# A minibinder on the helical face of a DUF2203 protein

Our target is a DUF2203 domain-containing protein from Paenibacillus. The site lies mostly on its helices, where aromatic and aliphatic side chains sit among charged ones.

Here is the target: MEKKWFTLEEANAILPIIRQEINQLQSIKREFEKSFMRLRQVKEHTGKIREGQPDLYFTLESELEFMQIEARTLVQSIHMKGAQLKDLDMGLVDFPSLRDGEEVLLCWRLGEEKIAHWHGLNDGYLGRKLIEENGWPE

And here is our 68-residue starting minibinder: RSRFRDRGSSKSPEEQREAAKKLIRELIKFFREGPDEDEEELEELIEMFVDAFIDLIIYDDAEEDEAR

This is the structural model for those sequences.
Amino acid sequence: MEKKWFTLEEANAILPIIRQEINQLQSIKREFEKSFMRLRQVKEHTGKIREGQPDLYFTLESELEFMQIEARTLVQSIHMKGAQLKDLDMGLVDFPSLRDGEEVLLCWRLGEEKIAHWHGLNDGYLGRKLIEENGWPE
Amino acid sequence: RSRFRDRGSSKSPEEQREAAKKLIRELIKFFREGPDEDEEELEELIEMFVDAFIDLIIYDDAEEDEAR
């Protein structure tokens, strides 16, 4: 797939979809955590499982497998749009862009209303800078 | 911090799905057959496994497949 260079407008236009997909991914991660906590409960309960009850380990395995498929689909969807998921817990997403002909990353974090920051390829989140009020040079 | 996956990042989608499925099975086996831990140790292990598993999903599908 050829590399996509986002304008600020293009990145902001898909941001609602990206936000939704990030929220779904974070929800799946929380469900993974809950499922593993249930494994502990199943282990403590194993010696008390009554005859005829379903195998809780098999049920949890199936749930985890389904959640894995969902998560992979969401990550692929984000990447197919040209965005780069950098940190799921922060909800950090970068959008490749050009600034005066130089490769940079438009930077957005879950909770921010719109894309308002950018950084160089090697600067990361902590090195991000505000986008000037005069617009985004391309 | 160690990751489950260090190399072999250029797998087909089918191979990646099978690797994740195998990992799920091994994690369940670990909890099912492993020694009992106190609650704090178990929570730390769960956080480690979830983080490693999510890293597998996120970074296996990244377009950039480089070892660091």

Every structure and binding outcome here is a computed prediction, not a measurement.

At the outset, the binder's helix 1 runs along target Tyr57, Glu61, Glu65 and Arg72. A loop passes target Lys43, and helix 2 crosses target Phe36 and Phe32 toward Leu85. Each step makes one or more swaps in the baseline, our best binder so far, and only improvements carry forward.

## The two binder helices

We begin with A20L and I58V, which are expected to leave affinity about intact. Binder Leu20 touches target Gln68 as alanine does, while the shorter Val58 keeps target Leu85 but loses Leu88. The baseline stands.

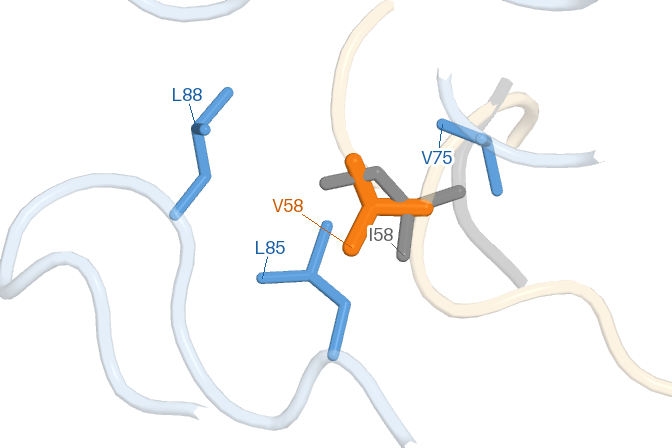
I58V beside target Val75, Leu85 and Leu88, with the old side chain gray, the new one orange and target residues blue. In every panel, a dashed line is a polar contact in that particular model; the text goes by what most predictions agree on, which may be fewer bonds.

Between the baseline and a variant with L27R, E37D and D61S, the better predicted binder is the baseline. The variant cannot be placed reliably. Binder Leu27 rests against target Phe36, whereas Glu37 has no steady partner and Asp61 only grazes target His79, so a charge beside that aromatic ring is a reasonable suspect.

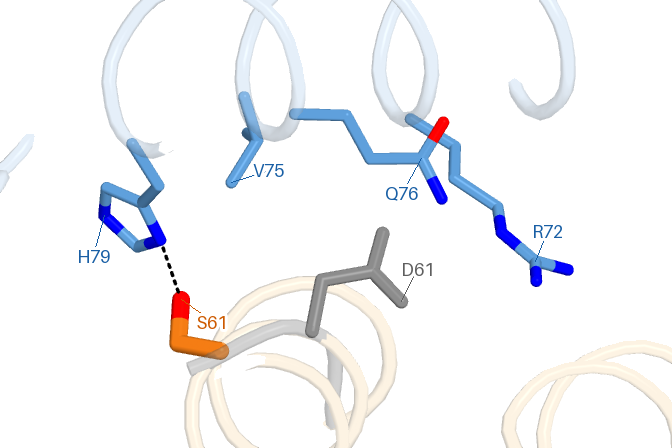
D61S near target Arg72, Val75, Gln76 and His79.

From what the model says, V50L, D61E and E63A likely diminish binding, and again no dependable arrangement emerges. Binder Val50 sits among target Lys29, Phe32, Glu33 and Phe36, while the other two positions make little or no contact. Leucine may be too bulky there, though this step doesn't isolate it.

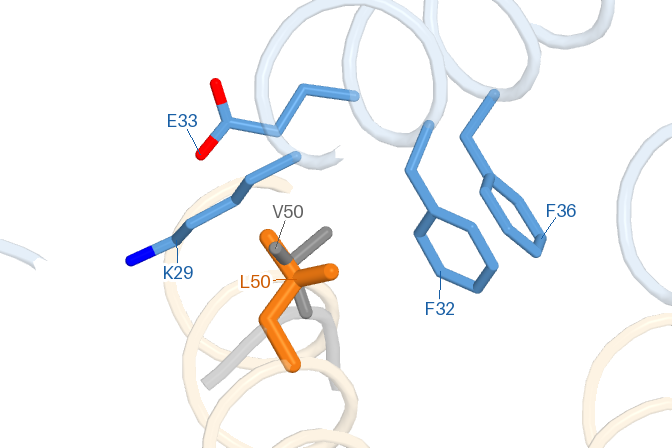
V50L among target Lys29, Phe32, Glu33 and Phe36.

Next, I46V and A62T are expected to leave affinity much as it is. Trimming binder position 46 keeps target Phe36 but gives up Met37, and position 62 has no steady partner either way. That small loss of packing seems affordable.

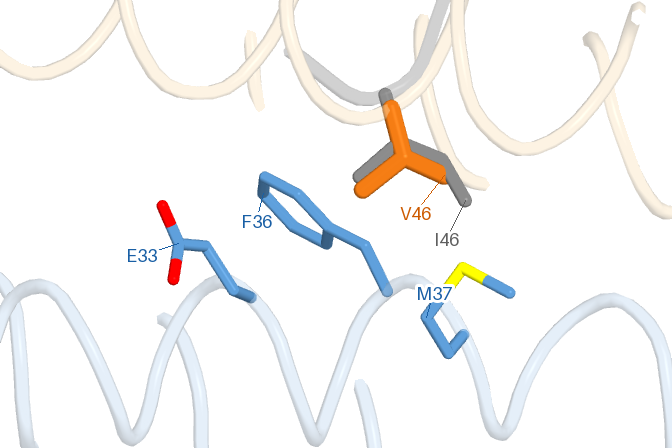
I46V beside target Glu33, Phe36 and Met37.

## Around the target's Phe36 and Arg72

Compare the baseline with F31V, and neither is predicted to bind better. Near the end of binder helix 1, valine trades target Phe36 for Arg40 and keeps Leu39. Its backbone hydrogen bond to target Lys43 survives too, so the ring appears dispensable.

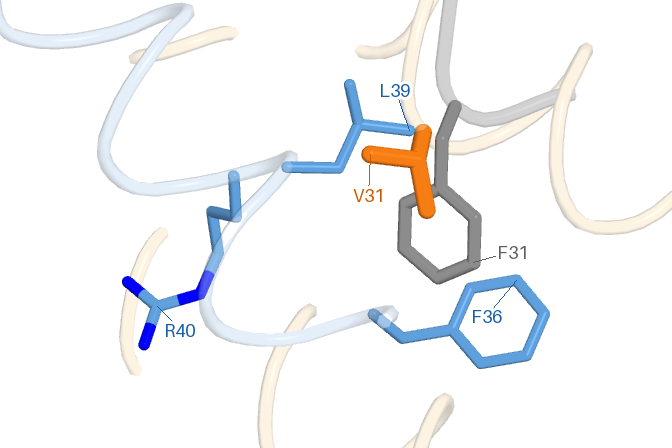
F31V beside target Phe36, Leu39 and Arg40.

L27E with F31Y, the model says, likely weakens binding, leaving no trustworthy complex to inspect. Both original side chains touch target Phe36. Tyrosine's hydroxyl may contribute, but we again have a charge at binder position 27, and pulling a charge out of water onto a nonpolar surface is generally costly.

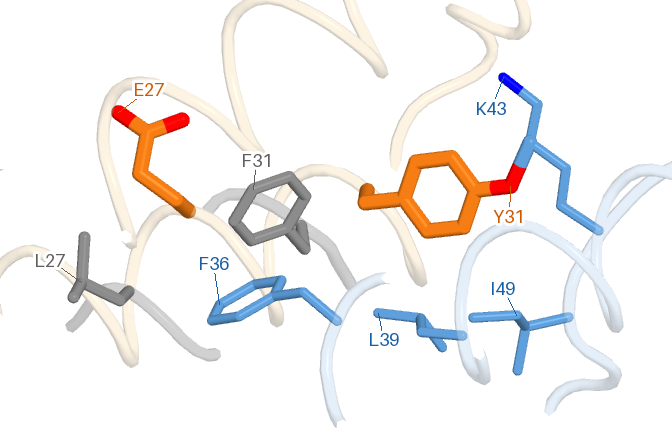
F31Y and L27E near target Phe36, Leu39, Lys43 and Ile49.

R17M and A62V are expected to leave affinity roughly unchanged. Binder Met17 keeps target Ile69 and adds Arg72, while Val62 finds no lasting partner. The binder shifts and its Gln16 loses a hydrogen bond to target Arg72, so gains and losses may cancel.

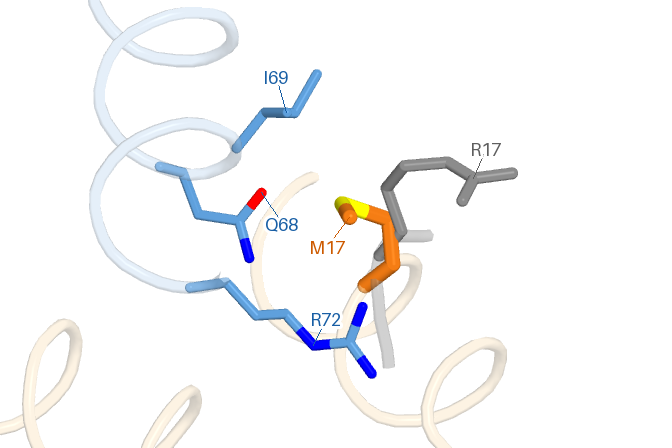
R17M beside target Gln68, Ile69 and Arg72.

Set E39S and I57L against the baseline, and neither design has a predicted edge. The short binder Ser39 now only brushes target Arg40. Binder Leu57 lets go of target Gln68 but stays on Ala71 and Arg72, suggesting that a similar hydrophobic side chain will serve.

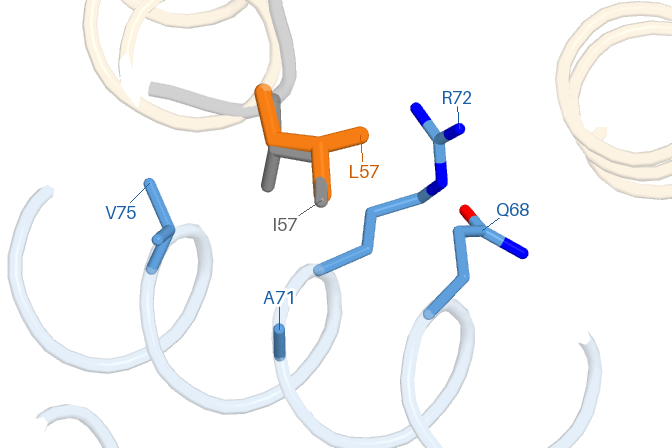
I57L among target Gln68, Ala71, Arg72 and Val75.

According to the model, F31E and F53N likely diminish binding, and the binder's placement becomes uncertain. In the baseline, Phe31 covers target Phe36 and Leu39, and binder Phe53 covers target Phe32 and Gln68. Polar replacements probably suit these largely oily patches poorly, though we can't divide the blame.

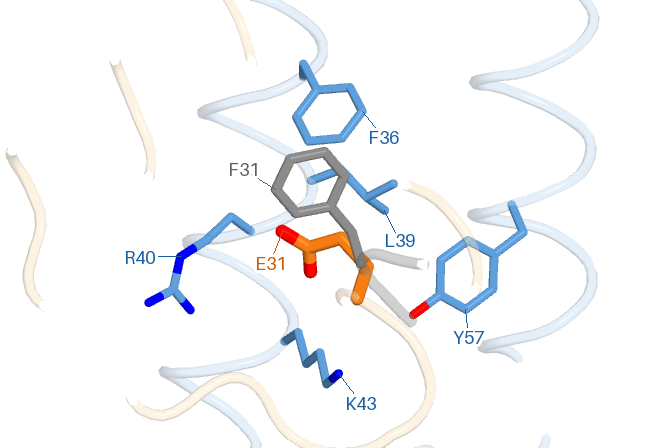
F31E near target Phe36, Leu39, Arg40, Lys43 and Tyr57.

L27I and V50T are expected to raise affinity. Binder Ile27 stays on target Phe36. Binder Thr50 releases that ring, which binder Phe49 picks up, but keeps target Lys29, Phe32 and Glu33. Threonine offers valine's shape with a hydroxyl, which may suit those charged neighbors. Binder Glu37 also gains a salt bridge to target Lys43. Neither swap is isolated, and both enter the baseline.

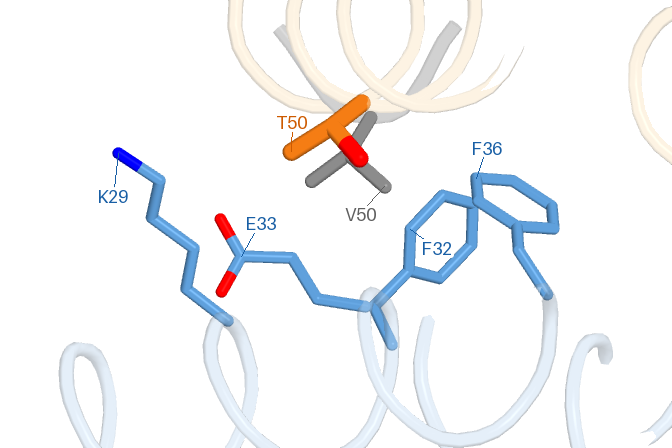
V50T among target Lys29, Phe32, Glu33 and Phe36.

## The binder's N-terminus and the middle of helix 2

Of the baseline and the R1Y variant, the better predicted binder is the baseline, by far. Binder Arg1 has no steady contact with the target, yet the variant has no reliable placement. The contacts don't explain this result.

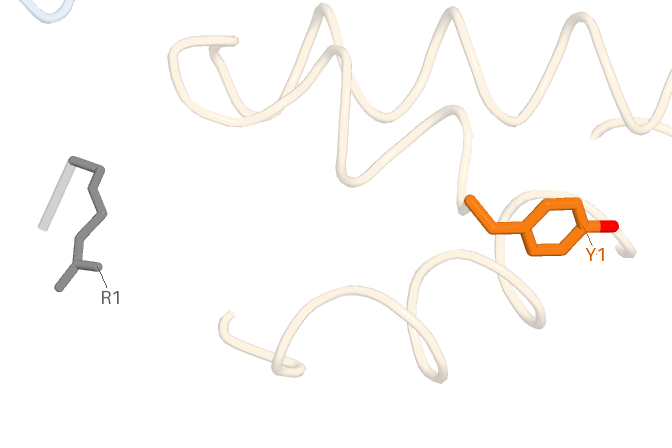
R1Y laid onto the earlier design's pose, with no target residue close enough to draw.

From what the model says, I54F likely enhances binding. Isoleucine here touches only target Lys29, whereas phenylalanine also reaches target Ile28, Phe32, Ala71 and Leu88 as the binder shifts. The larger ring appears to fill a hydrophobic pocket. This swap comes alone, so it earns the credit, and it joins the baseline.

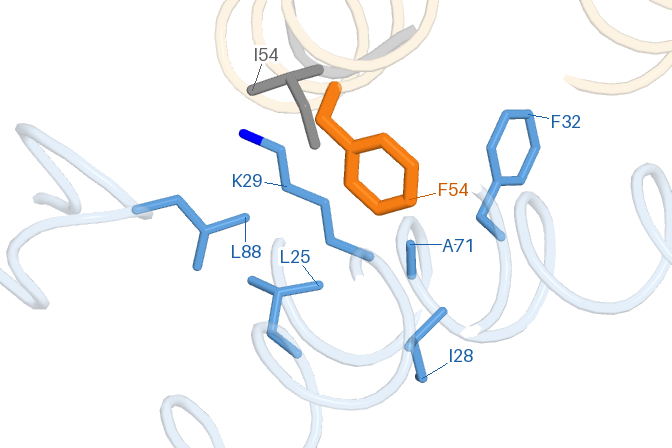
I54F among target Leu25, Ile28, Lys29, Phe32, Ala71 and Leu88.

K21E and T50S are expected to lower affinity. Binder position 21 still touches target Glu65, but now puts acid against acid. Binder Ser50 gains a hydrogen bond to target Glu33 and loses contact with Lys29. Either the reversed charge or the missing methyl group could be responsible.

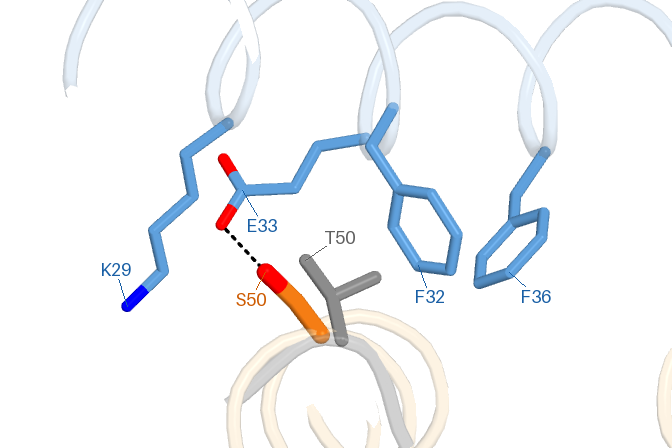
T50S among target Lys29, Phe32, Glu33 and Phe36.

Weigh A20V, E47I and I57K against the baseline, and the prediction strongly favors the baseline. Binder Val20 settles on target Gln68, and binder position 47 sheds a like-charge encounter with target Glu33. But binder Lys57 loses isoleucine's whole patch, target Gln68, Ala71, Arg72 and Val75, and the binder moves. A positive charge plausibly fits badly between nonpolar side chains and an arginine.

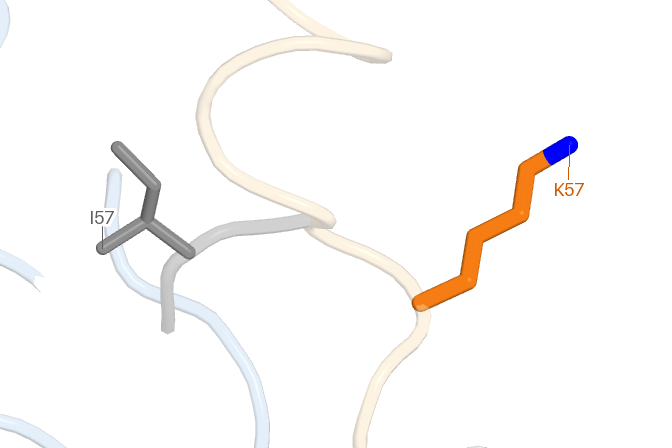
I57K, with the old binder laid onto the new pose and no target residue close enough to draw.

## From the target's Met37 to its His79

E47A and D65F, the model says, likely strengthen binding. Alanine removes the binder's acid beside target Glu33 and only skims that residue. Near the binder's C-terminus, Phe65 reaches target Met1 and Met80, where aspartate has no steady contact. Less repulsion, new hydrophobic packing or both may explain the gain, and we carry both swaps forward.

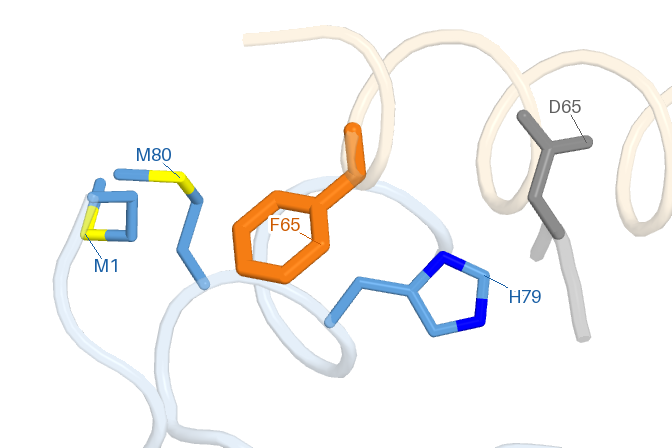
D65F near target Met1, His79 and Met80, with the old binder laid onto the new pose.

I58E and F65L are expected to lower affinity sharply. Binder position 58 loses target Val75 and Leu85, binder position 65 loses target Met1 and Met80, and the binder shifts. Valine at 58 is tolerated in our first step, so glutamate's charge is a plausible problem, though losing the ring may matter too.

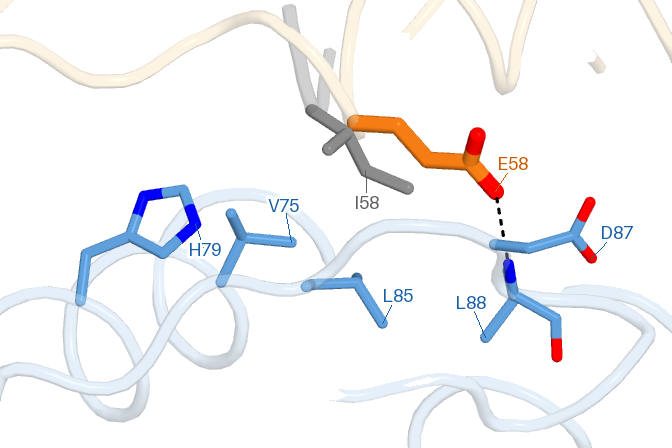
I58E near target Val75, His79, Leu85, Asp87 and Leu88.

Between the baseline and Q16V with F49Y, the baseline is predicted to bind far better. Binder Val16 cannot make glutamine's side-chain hydrogen bond to target Arg72. Binder Tyr49 stays on target Phe36, but packing thins elsewhere along helix 2. That hydrogen bond also disappears in earlier neutral steps, so its loss alone is an incomplete explanation.

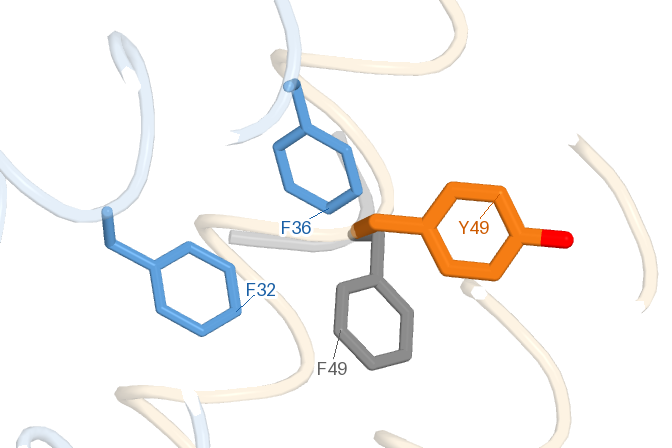
F49Y beside target Phe32 and Phe36.

L42F and D60E are expected to leave affinity about intact. Binder Phe42 extends from target Arg40 to Met37 and Leu39, and binder position 60, previously unengaged, forms a salt bridge with target Arg72. Added contacts don't guarantee a predicted gain, and the baseline stays.

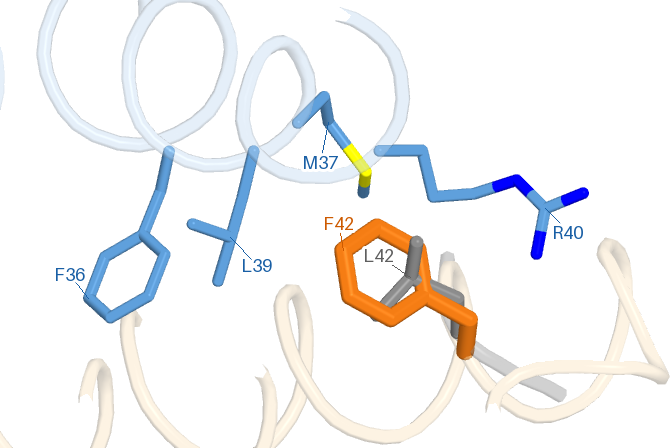
L42F beside target Phe36, Met37, Leu39 and Arg40.

By the model's account, L42F, I46L and D61V likely enhance binding. Binder Phe42 adds target Phe36 and Met37 to Arg40, and binder Leu46 adds target Glu33 to Phe36 and Met37. Binder Val61 keeps target Val75, Gln76 and His79, giving up aspartate's hydrogen bond to the histidine. Better nonpolar coverage may be the reason. Since L42F brings no gain alongside D60E, we credit the combination, and all three carry forward.

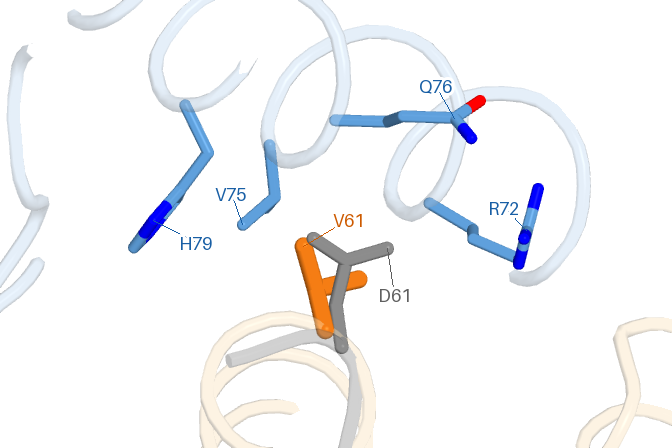
D61V beside target Arg72, Val75, Gln76 and His79.

## The whole interface

Our best design combines L27I, L42F, I46L, E47A, V50T, I54F, D61V and D65F. Its interface is modeled with confidence, and it is predicted to bind far better than the start.

Here is its sequence: RSRFRDRGSSKSPEEQREAAKKLIREIIKFFREGPDEDEEEFEELLAMFTDAFFDLIIYDVAEEFEAR

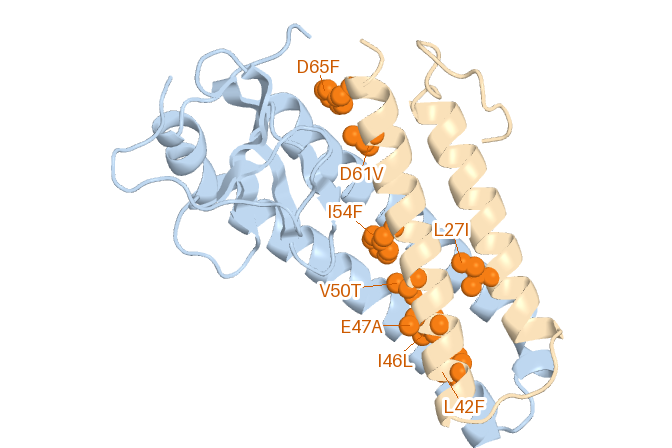
The final complex, with the target pale blue, the binder pale orange and side chains that differ from the start as orange spheres.

So what does this target want? The predictions favor a hydrophobic stripe along binder helix 2. The clearest case is Phe54, nestled among target Ile28, Phe32, Ala71 and Leu88. Around it, the binder keeps Phe53 and aliphatic side chains at 57 and 58. With evidence only from combined swaps, the predictions also favor binder Phe42 and Leu46 over target Phe36 and Met37, binder Val61 and Phe65 near target His79, a compact threonine at 50, and alanine at 47.

On helix 1, the favored binder has an aliphatic residue at 27 against target Phe36, while position 31 accepts phenylalanine or valine. Polar partners border this core, with binder Gln16, Arg25, Asp36 and Asp51 meeting target Arg72, Glu61, Lys43 and Lys29, respectively.

The designs the predictions disfavor put charges at binder positions 27, 31, 57 or 58, asparagine at 53, leucine or serine at 50, or an acid at 21 facing target Glu65, or they pair Val16 with Tyr49. Each of those warnings comes from a combined step, but most point the same way: keep the target's oily patches covered with nonpolar side chains that fit, and leave charges at the rim, facing their opposites.